Antibody Fv designs against bacterial adenosylmethionine decarboxylase

Target sequence: MSRLHLLYDVWMEDRELLKWVAPWPALLRHAAQQSGATVLAEQFHQFEPHGVTGVLLLSESHISVHTWPEEGLAVLDLFTCGSADMARVVGWLREQLCPYQESLTTVERGRTT

Starting Fv, numbered sequentially along each chain: VH: QVQLLESGGGLVQPGGSLRLSCAASGFTDEPYVMSWVRQAPGKGLEWVSGIRVVTGYAYYADSVKGRFTISRDNSKNTLYLQMNSLRAEDTAVYYCARTSREIRVPRLFAYWGQGTLVTVSS VL: QSVLTQPPSASGTPGQRVTISCSGSSSFIRSNWISWYQQLPGTAPKLLIYKDNERPSGVPDRFSGSKSGTSASLAISGLQSEDEADYYCSALDNDKSTVVFGGGTKLTVL

A model of the two together, with the target as the first chain:
Amino acid sequence: MSRLHLLYDVWMEDRELLKWVAPWPALLRHAAQQSGATVLAEQFHQFEPHGVTGVLLLSESHISVHTWPEEGLAVLDLFTCGSADMARVVGWLREQLCPYQESLTTVERGRTT
Amino acid sequence: QVQLLESGGGLVQPGGSLRLSCAASGFTDEPYVMSWVRQAPGKGLEWVSGIRVVTGYAYYADSVKGRFTISRDNSKNTLYLQMNSLRAEDTAVYYCARTSREIRVPRLFAYWGQGTLVTVSS
Amino acid sequence: QSVLTQPPSASGTPGQRVTISCSGSSSFIRSNWISWYQQLPGTAPKLLIYKDNERPSGVPDRFSGSKSGTSASLAISGLQSEDEADYYCSALDNDKSTVVFGGGTKLTVL
């Protein structure tokens, strides 16, 4: 069983999306749908004056987000038992977020050296 | 052929209401954002409002906030602008505009309609 | 009070190079992508330049954008009579969460 953690960092010109919690639950639910996963729960927090942290719990995984509006930065982590489904999620997020710079790192978890 | 077609413009008295529509056709991609941009006669361009297609998150210029509401219907091919409490300074041609997935800039006006005229006059 | 300031007019003769400026504070110009729109008489605007210097498909390479210091510039080389139009610069104002346009520049081809 492969346990993959995708670390996806994006830098965005449009910072409004990074300031407020309101768009993020719907955005991440749509992203999760690209993998076919079932959403179990969600928890999001609005920082003052701006910034978002949150998590979407899925039947076999999770997606989390944290934003730094002052840097135009969102960092996401996507944990799953299969990399193919999360490639669709990352691709969809890339299209929606329109980053001018991005970084994707994939880390296998729970393996011995 | 791609097309954005605005409708619903006309003459209205101050304090009145009007609803603009923009029908999109021929596009093979979904936009990130759809927007309204206006131009008063003989004047420059002024951004009015935008909406993110997937989330429905709406943006408004300060001059229209609280008076105008942007929306789209569930078919996702028609954009609306509900304009209430209209003022003489709202007189303008109203353009519908949208992003392009090729260009990947979410608040850019890659495609434009031909506009619909709104005249607010006593 | 305009975030972006453009000269109200510019002119040139066919074959010349013309430059239209778009000025703002150095922090605003440095921090935000500048786009340019062309509006031919009696028509809707058309995207000409995005991300400071990129051209969408179908825009000839005689149109170019650049940016330095407190200003962005649209350059038109090999000026043609059909280039007679109004030109607008634009940017996202992240502080106000609005899109702003310059006042526009009317280009006359003599």

All structures and outcomes here were computed predictions, not laboratory measurements.

Step 1. Heavy-chain R101I and light-chain N94F replaced an arginine salt-bridged to target E95 and an asparagine hydrogen-bonded to the backbone of target E13 and R15. Predicted binding strength seemed far lower than for the parent, the starting design. No reliable pose emerged. Losing either polar interaction could have contributed.

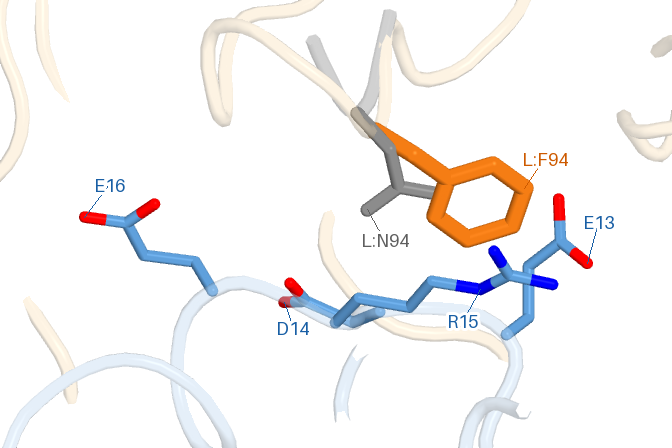
Light-chain N94F overlaid on the parent's pose near target E13, D14, R15 and E16, with the old side chain gray, the new one orange and target residues blue. Dashes in these pictures mark polar contacts in a single prediction; only those that persist from model to model count as bonds in the text.

Step 2. Light-chain N94R alone changed that same CDR-L3 asparagine. The variant underperformed the parent in the prediction. The arginine lost the backbone hydrogen bonds and lay against target R15, suggesting charge repulsion in this setting.

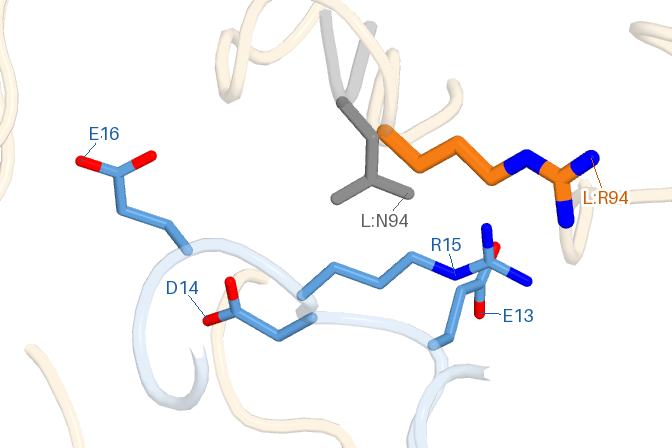
Light-chain N94R near target E13, D14, R15 and E16.

Step 3. Heavy-chain R52I was paired with light-chain N94E. The CDR-H2 arginine had formed a salt bridge with target D14, touched L17 and hydrogen-bonded to the Q96 backbone. The modelled complex was much weaker, with no dependable pose. Isoleucine could not supply those polar bonds, and glutamate added charge near acidic target residues; either may have hurt.

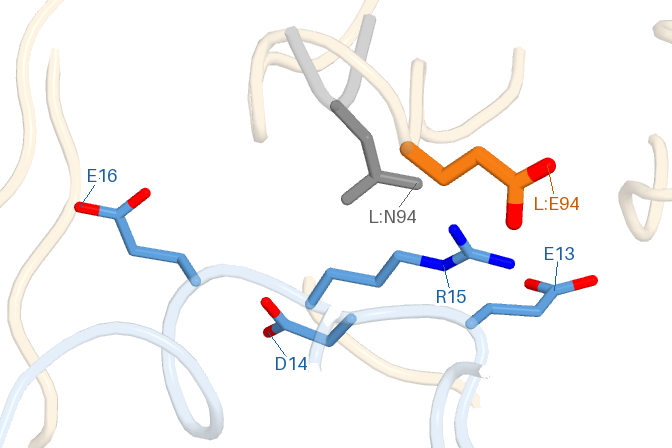
Light-chain N94E near target E13, D14, R15 and E16.

Step 4. Light-chain L92R replaced a leucine resting against target D14. The variant was predicted to bind far less tightly than the parent and could not be placed confidently. Despite the nearby acid, arginine may have been too long for the space.

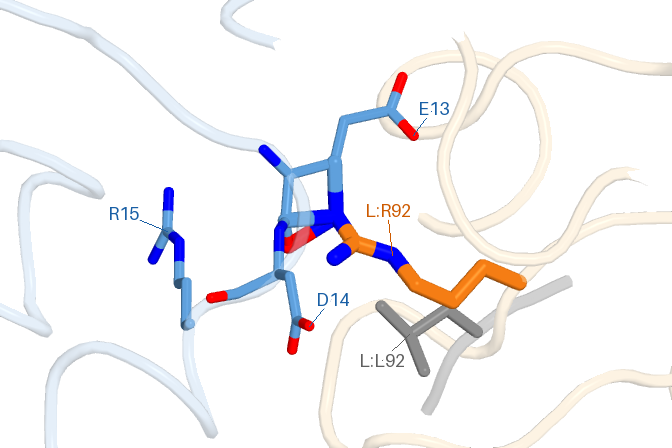
Light-chain L92R near target E13, D14 and R15.

Step 5. Heavy-chain Y32E/V54A/R104W came with light-chain S97D. Heavy-chain Y32 and R104 had bonded to target E95, heavy-chain V54 had touched target H30 and W92, and light-chain S97 had hydrogen-bonded to target E16. Computed binding fell sharply, leaving the pose uncertain. Placing acids beside target glutamates was one plausible cause.

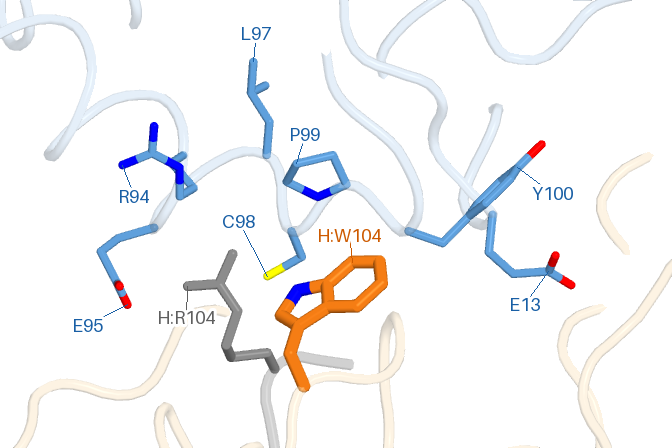
Heavy-chain R104W overlaid on the parent's pose near target R94, E95 and C98.

Step 6. Heavy-chain Y57I replaced a tyrosine that hydrogen-bonded to target E16 and lay against E16 and P23. Predicted binding strength appeared lower than the parent's. Isoleucine kept only the P23 contact, and heavy-chain R52 lost its bond to the target Q96 backbone. Tyrosine's reach and hydroxyl probably helped it span this site.

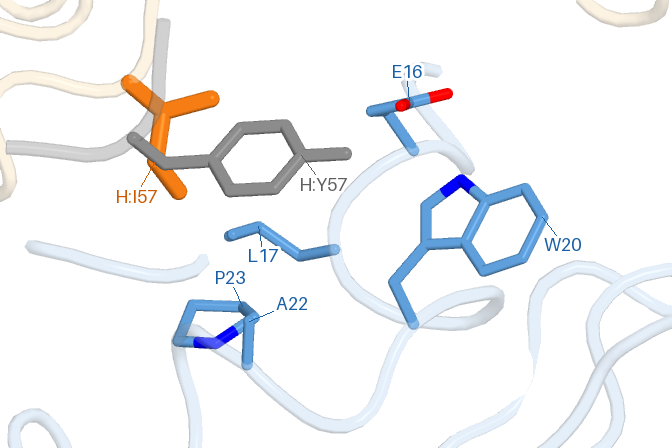
Heavy-chain Y57I near target E16, L17 and P23.

Step 7. Heavy-chain T55V and light-chain W33F changed a threonine touching target P23 and L27 and a tryptophan touching target E13 and Y100. The variant outperformed the parent in the prediction and replaced it. Valine also reached target A26, while phenylalanine kept the packing but lost a backbone hydrogen bond to E13. Swapping a hydroxyl for a methyl plausibly suited the nonpolar helix surface, though neither edit was tested alone.

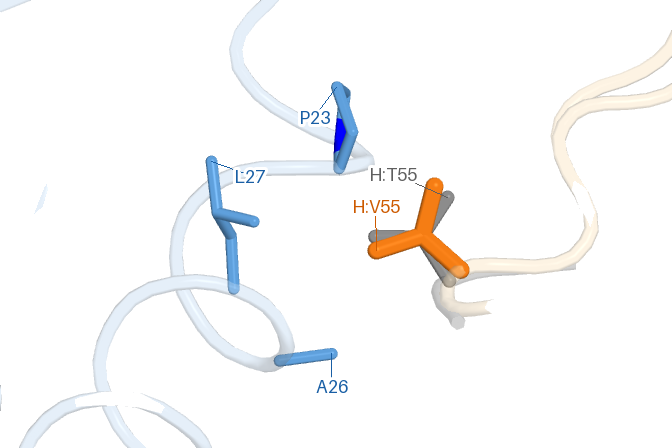
Heavy-chain T55V near target P23, A26 and L27.

Step 8. Heavy-chain Y32Q/R52N/Y57D and light-chain N94D altered residues bonded to target E95, D14, E16 and the E13 and R15 backbone, respectively. The modelled complex was far weaker and had no settled pose. Removing a cation and adding acids probably suited this acidic surface poorly.

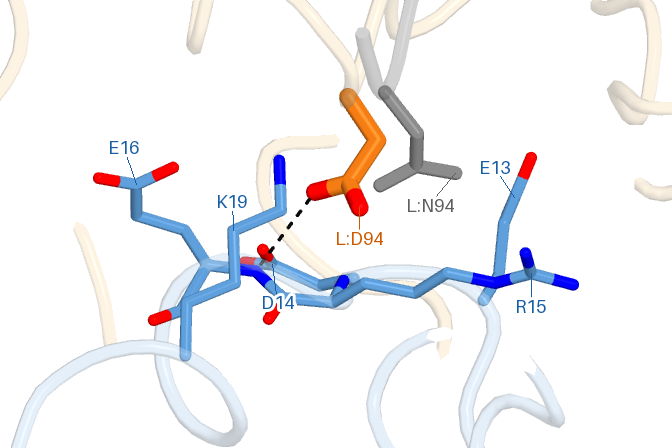
Light-chain N94D near target E13, R15, E16 and K19.

Step 9. Heavy-chain G56D/P106L/R107F accompanied light-chain N94R. The glycine had made no steady contact, the proline had touched target D14 and C98, and heavy-chain R107 had salt-bridged D14. The variant was predicted to bind more tightly and became the parent. The aspartate made no lasting contact, leucine kept C98, and phenylalanine only grazed D14. Light-chain R94 now salt-bridged target E13 and touched Y100, while heavy-chain Y59 gained a hydrogen bond to target D14 and light-chain D95 a salt bridge to target R15. Given step 2, the arginine's fit apparently depended on the surrounding edits.

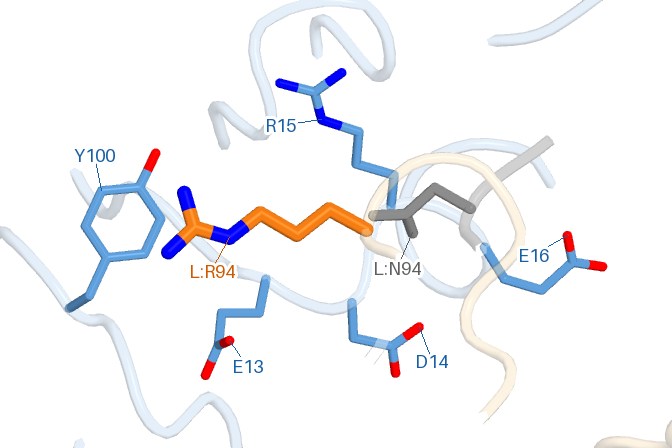
Light-chain N94R near target E13, R15 and Y100.

Step 10. Heavy-chain R52Y/Y57I/R104E and light-chain F33Y changed residues contacting target D14, E16, E95 and Y100, respectively. Computed binding dropped steeply, and no trustworthy pose remained. The set included the unfavorable edit from step 6 and exchanged arginines near target acids for neutral or acidic residues, so several causes were possible.

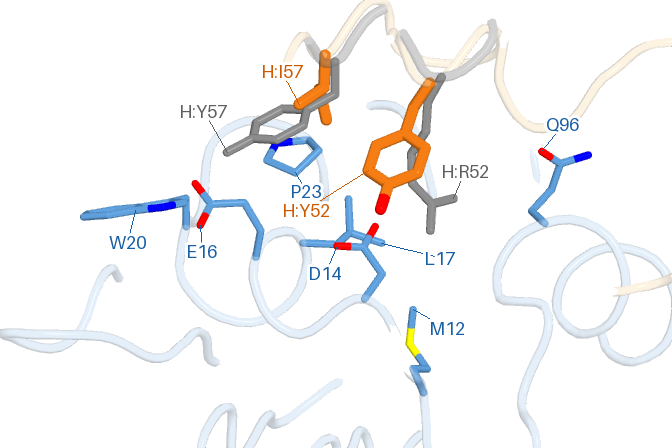
Heavy-chain R52Y/Y57I overlaid on the parent's pose near target D14, E16, P23 and Q96.

Step 11. Heavy-chain Y59N and light-chain S97K replaced residues that both hydrogen-bonded to target D14 and touched E16; the serine also bonded to the R15 and E16 backbone. Predicted binding strength seemed far below the parent's, with the pose unresolved. Asparagine may have been too short, or lysine too long, to preserve that network.

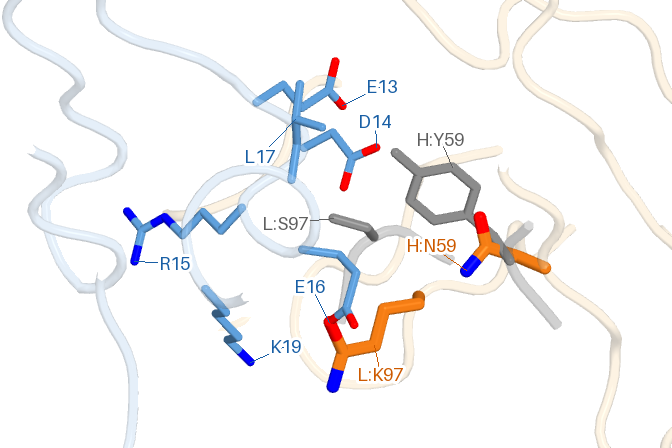
Heavy-chain Y59N and light-chain S97K near target D14, R15 and E16.

Step 12. Heavy-chain R52L/V54S/Y57N and light-chain R94Y altered residues contacting target D14, W92, E16 and E13, respectively. The variant greatly underperformed the parent in the prediction and lacked a credible pose. Giving up the salt bridges to D14 and E13 while reducing nonpolar packing probably contributed.

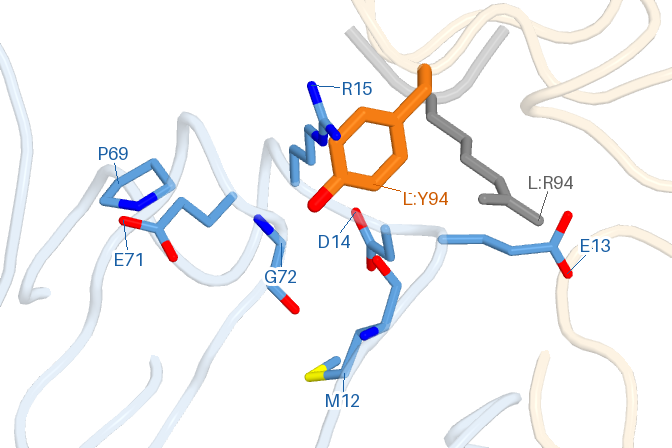
Light-chain R94Y overlaid on the parent's pose near target E13, D14 and R15.

Step 13. Heavy-chain L106R and light-chain D95A replaced a leucine touching target C98 and an aspartate salt-bridged to target R15. The modelled complex was much weaker, without a reliable pose. Either a charge at the nonpolar contact or the missing salt bridge could have explained it.

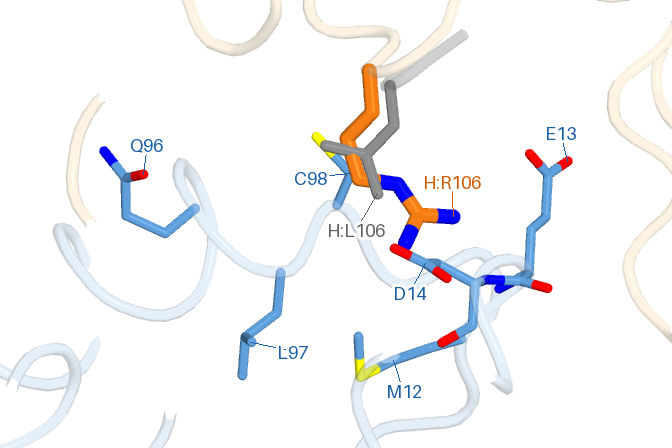
Heavy-chain L106R near target D14, Q96 and C98.

Step 14. Heavy-chain Y32R replaced a CDR-H1 tyrosine that hydrogen-bonded to target E95 and touched E95 and C98. The variant was predicted to bind more tightly and became the parent. Arginine retained that packing, salt-bridged E95 and hydrogen-bonded to its backbone, while heavy-chain R101 lost its own bridge to E95. Position 32 seemed the better place from which to pair with this glutamate.

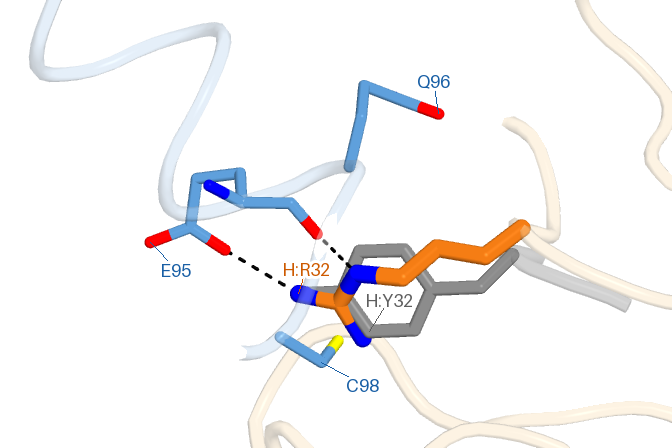
Heavy-chain Y32R near target E95, Q96 and C98.

Step 15. Heavy-chain Y57K/Y59R and light-chain D95T/S97G changed residues that together engaged target D14, R15, E16 and P23. Computed binding fell sharply. Heavy-chain R59 salt-bridged target D14, but the lysine lost E16, the threonine lost the R15 bridge, and the glycine lacked serine's hydrogen bonds. Light-chain R94 also traded its bridge with target E13 for proximity to R15. These losses apparently outweighed the new ion pair.

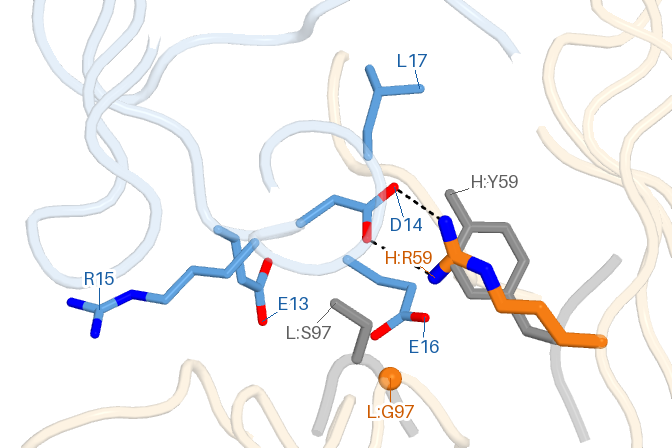
Heavy-chain Y59R and light-chain S97G near target D14, R15 and E16.

Step 16. Light-chain S97R alone replaced the serine hydrogen-bonded to target D14 and the R15 and E16 backbone. Predicted binding strength was far lower than the parent's. Arginine salt-bridged E16 but lost those hydrogen bonds, and light-chain R94 again left target E13 and Y100 and lay near R15. The larger side chain probably disturbed the fit of CDR-L3.

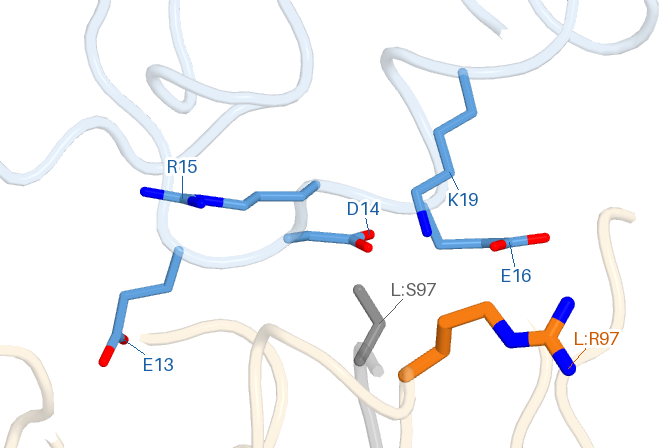
Light-chain S97R near target D14, R15 and E16.

The best design came from step 14 and carried heavy-chain Y32R/T55V/G56D/P106L/R107F and light-chain W33F/N94R. Its predicted binding was far better than the starting design's, and its interface was modelled with confidence.

Final Fv: VH: QVQLLESGGGLVQPGGSLRLSCAASGFTDEPRVMSWVRQAPGKGLEWVSGIRVVVDYAYYADSVKGRFTISRDNSKNTLYLQMNSLRAEDTAVYYCARTSREIRVLFLFAYWGQGTLVTVSS VL: QSVLTQPPSASGTPGQRVTISCSGSSSFIRSNFISWYQQLPGTAPKLLIYKDNERPSGVPDRFSGSKSGTSASLAISGLQSEDEADYYCSALDRDKSTVVFGGGTKLTVL

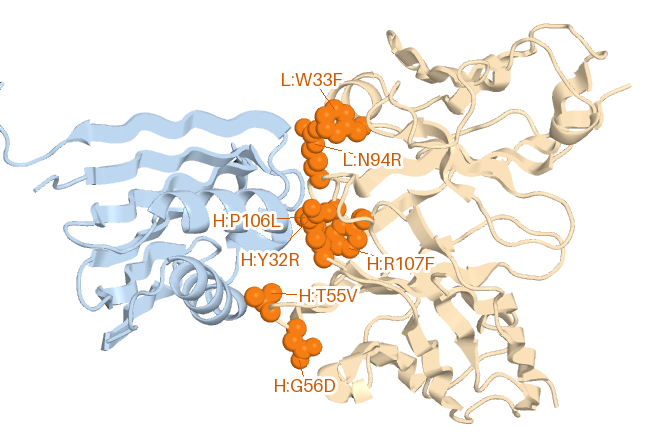
The final complex, with the target pale blue, the binder pale orange and side chains that differ from the start as orange spheres.

The predictions favored precisely placed charges and hydrogen bonds along the target's E13 to E16 stretch. Light-chain R94 paired with E13, heavy-chain R52 with D14, and light-chain D95 with R15, supported by tyrosines at heavy-chain 57 and 59 and a small hydroxyl at light-chain 97. Target E95 was best served by arginines at heavy-chain 32 and 104. Nonpolar residues covered the rest: valines at heavy-chain 54 and 55 against the target helices, heavy-chain L106 against target C98, and light-chain F33 against target Y100.

Single edits supported heavy-chain R32 and Y57 and light-chain L92 and S97; the other preferences rested on contacts and combined edits. The predictions argued against arginine at light-chain 92 or 97, a cation facing target R15, and trading a hydrogen-bond network for an isolated salt bridge. Every variant that replaced heavy-chain R52 or put acids beside the target's acidic residues also fared poorly, though always alongside other edits.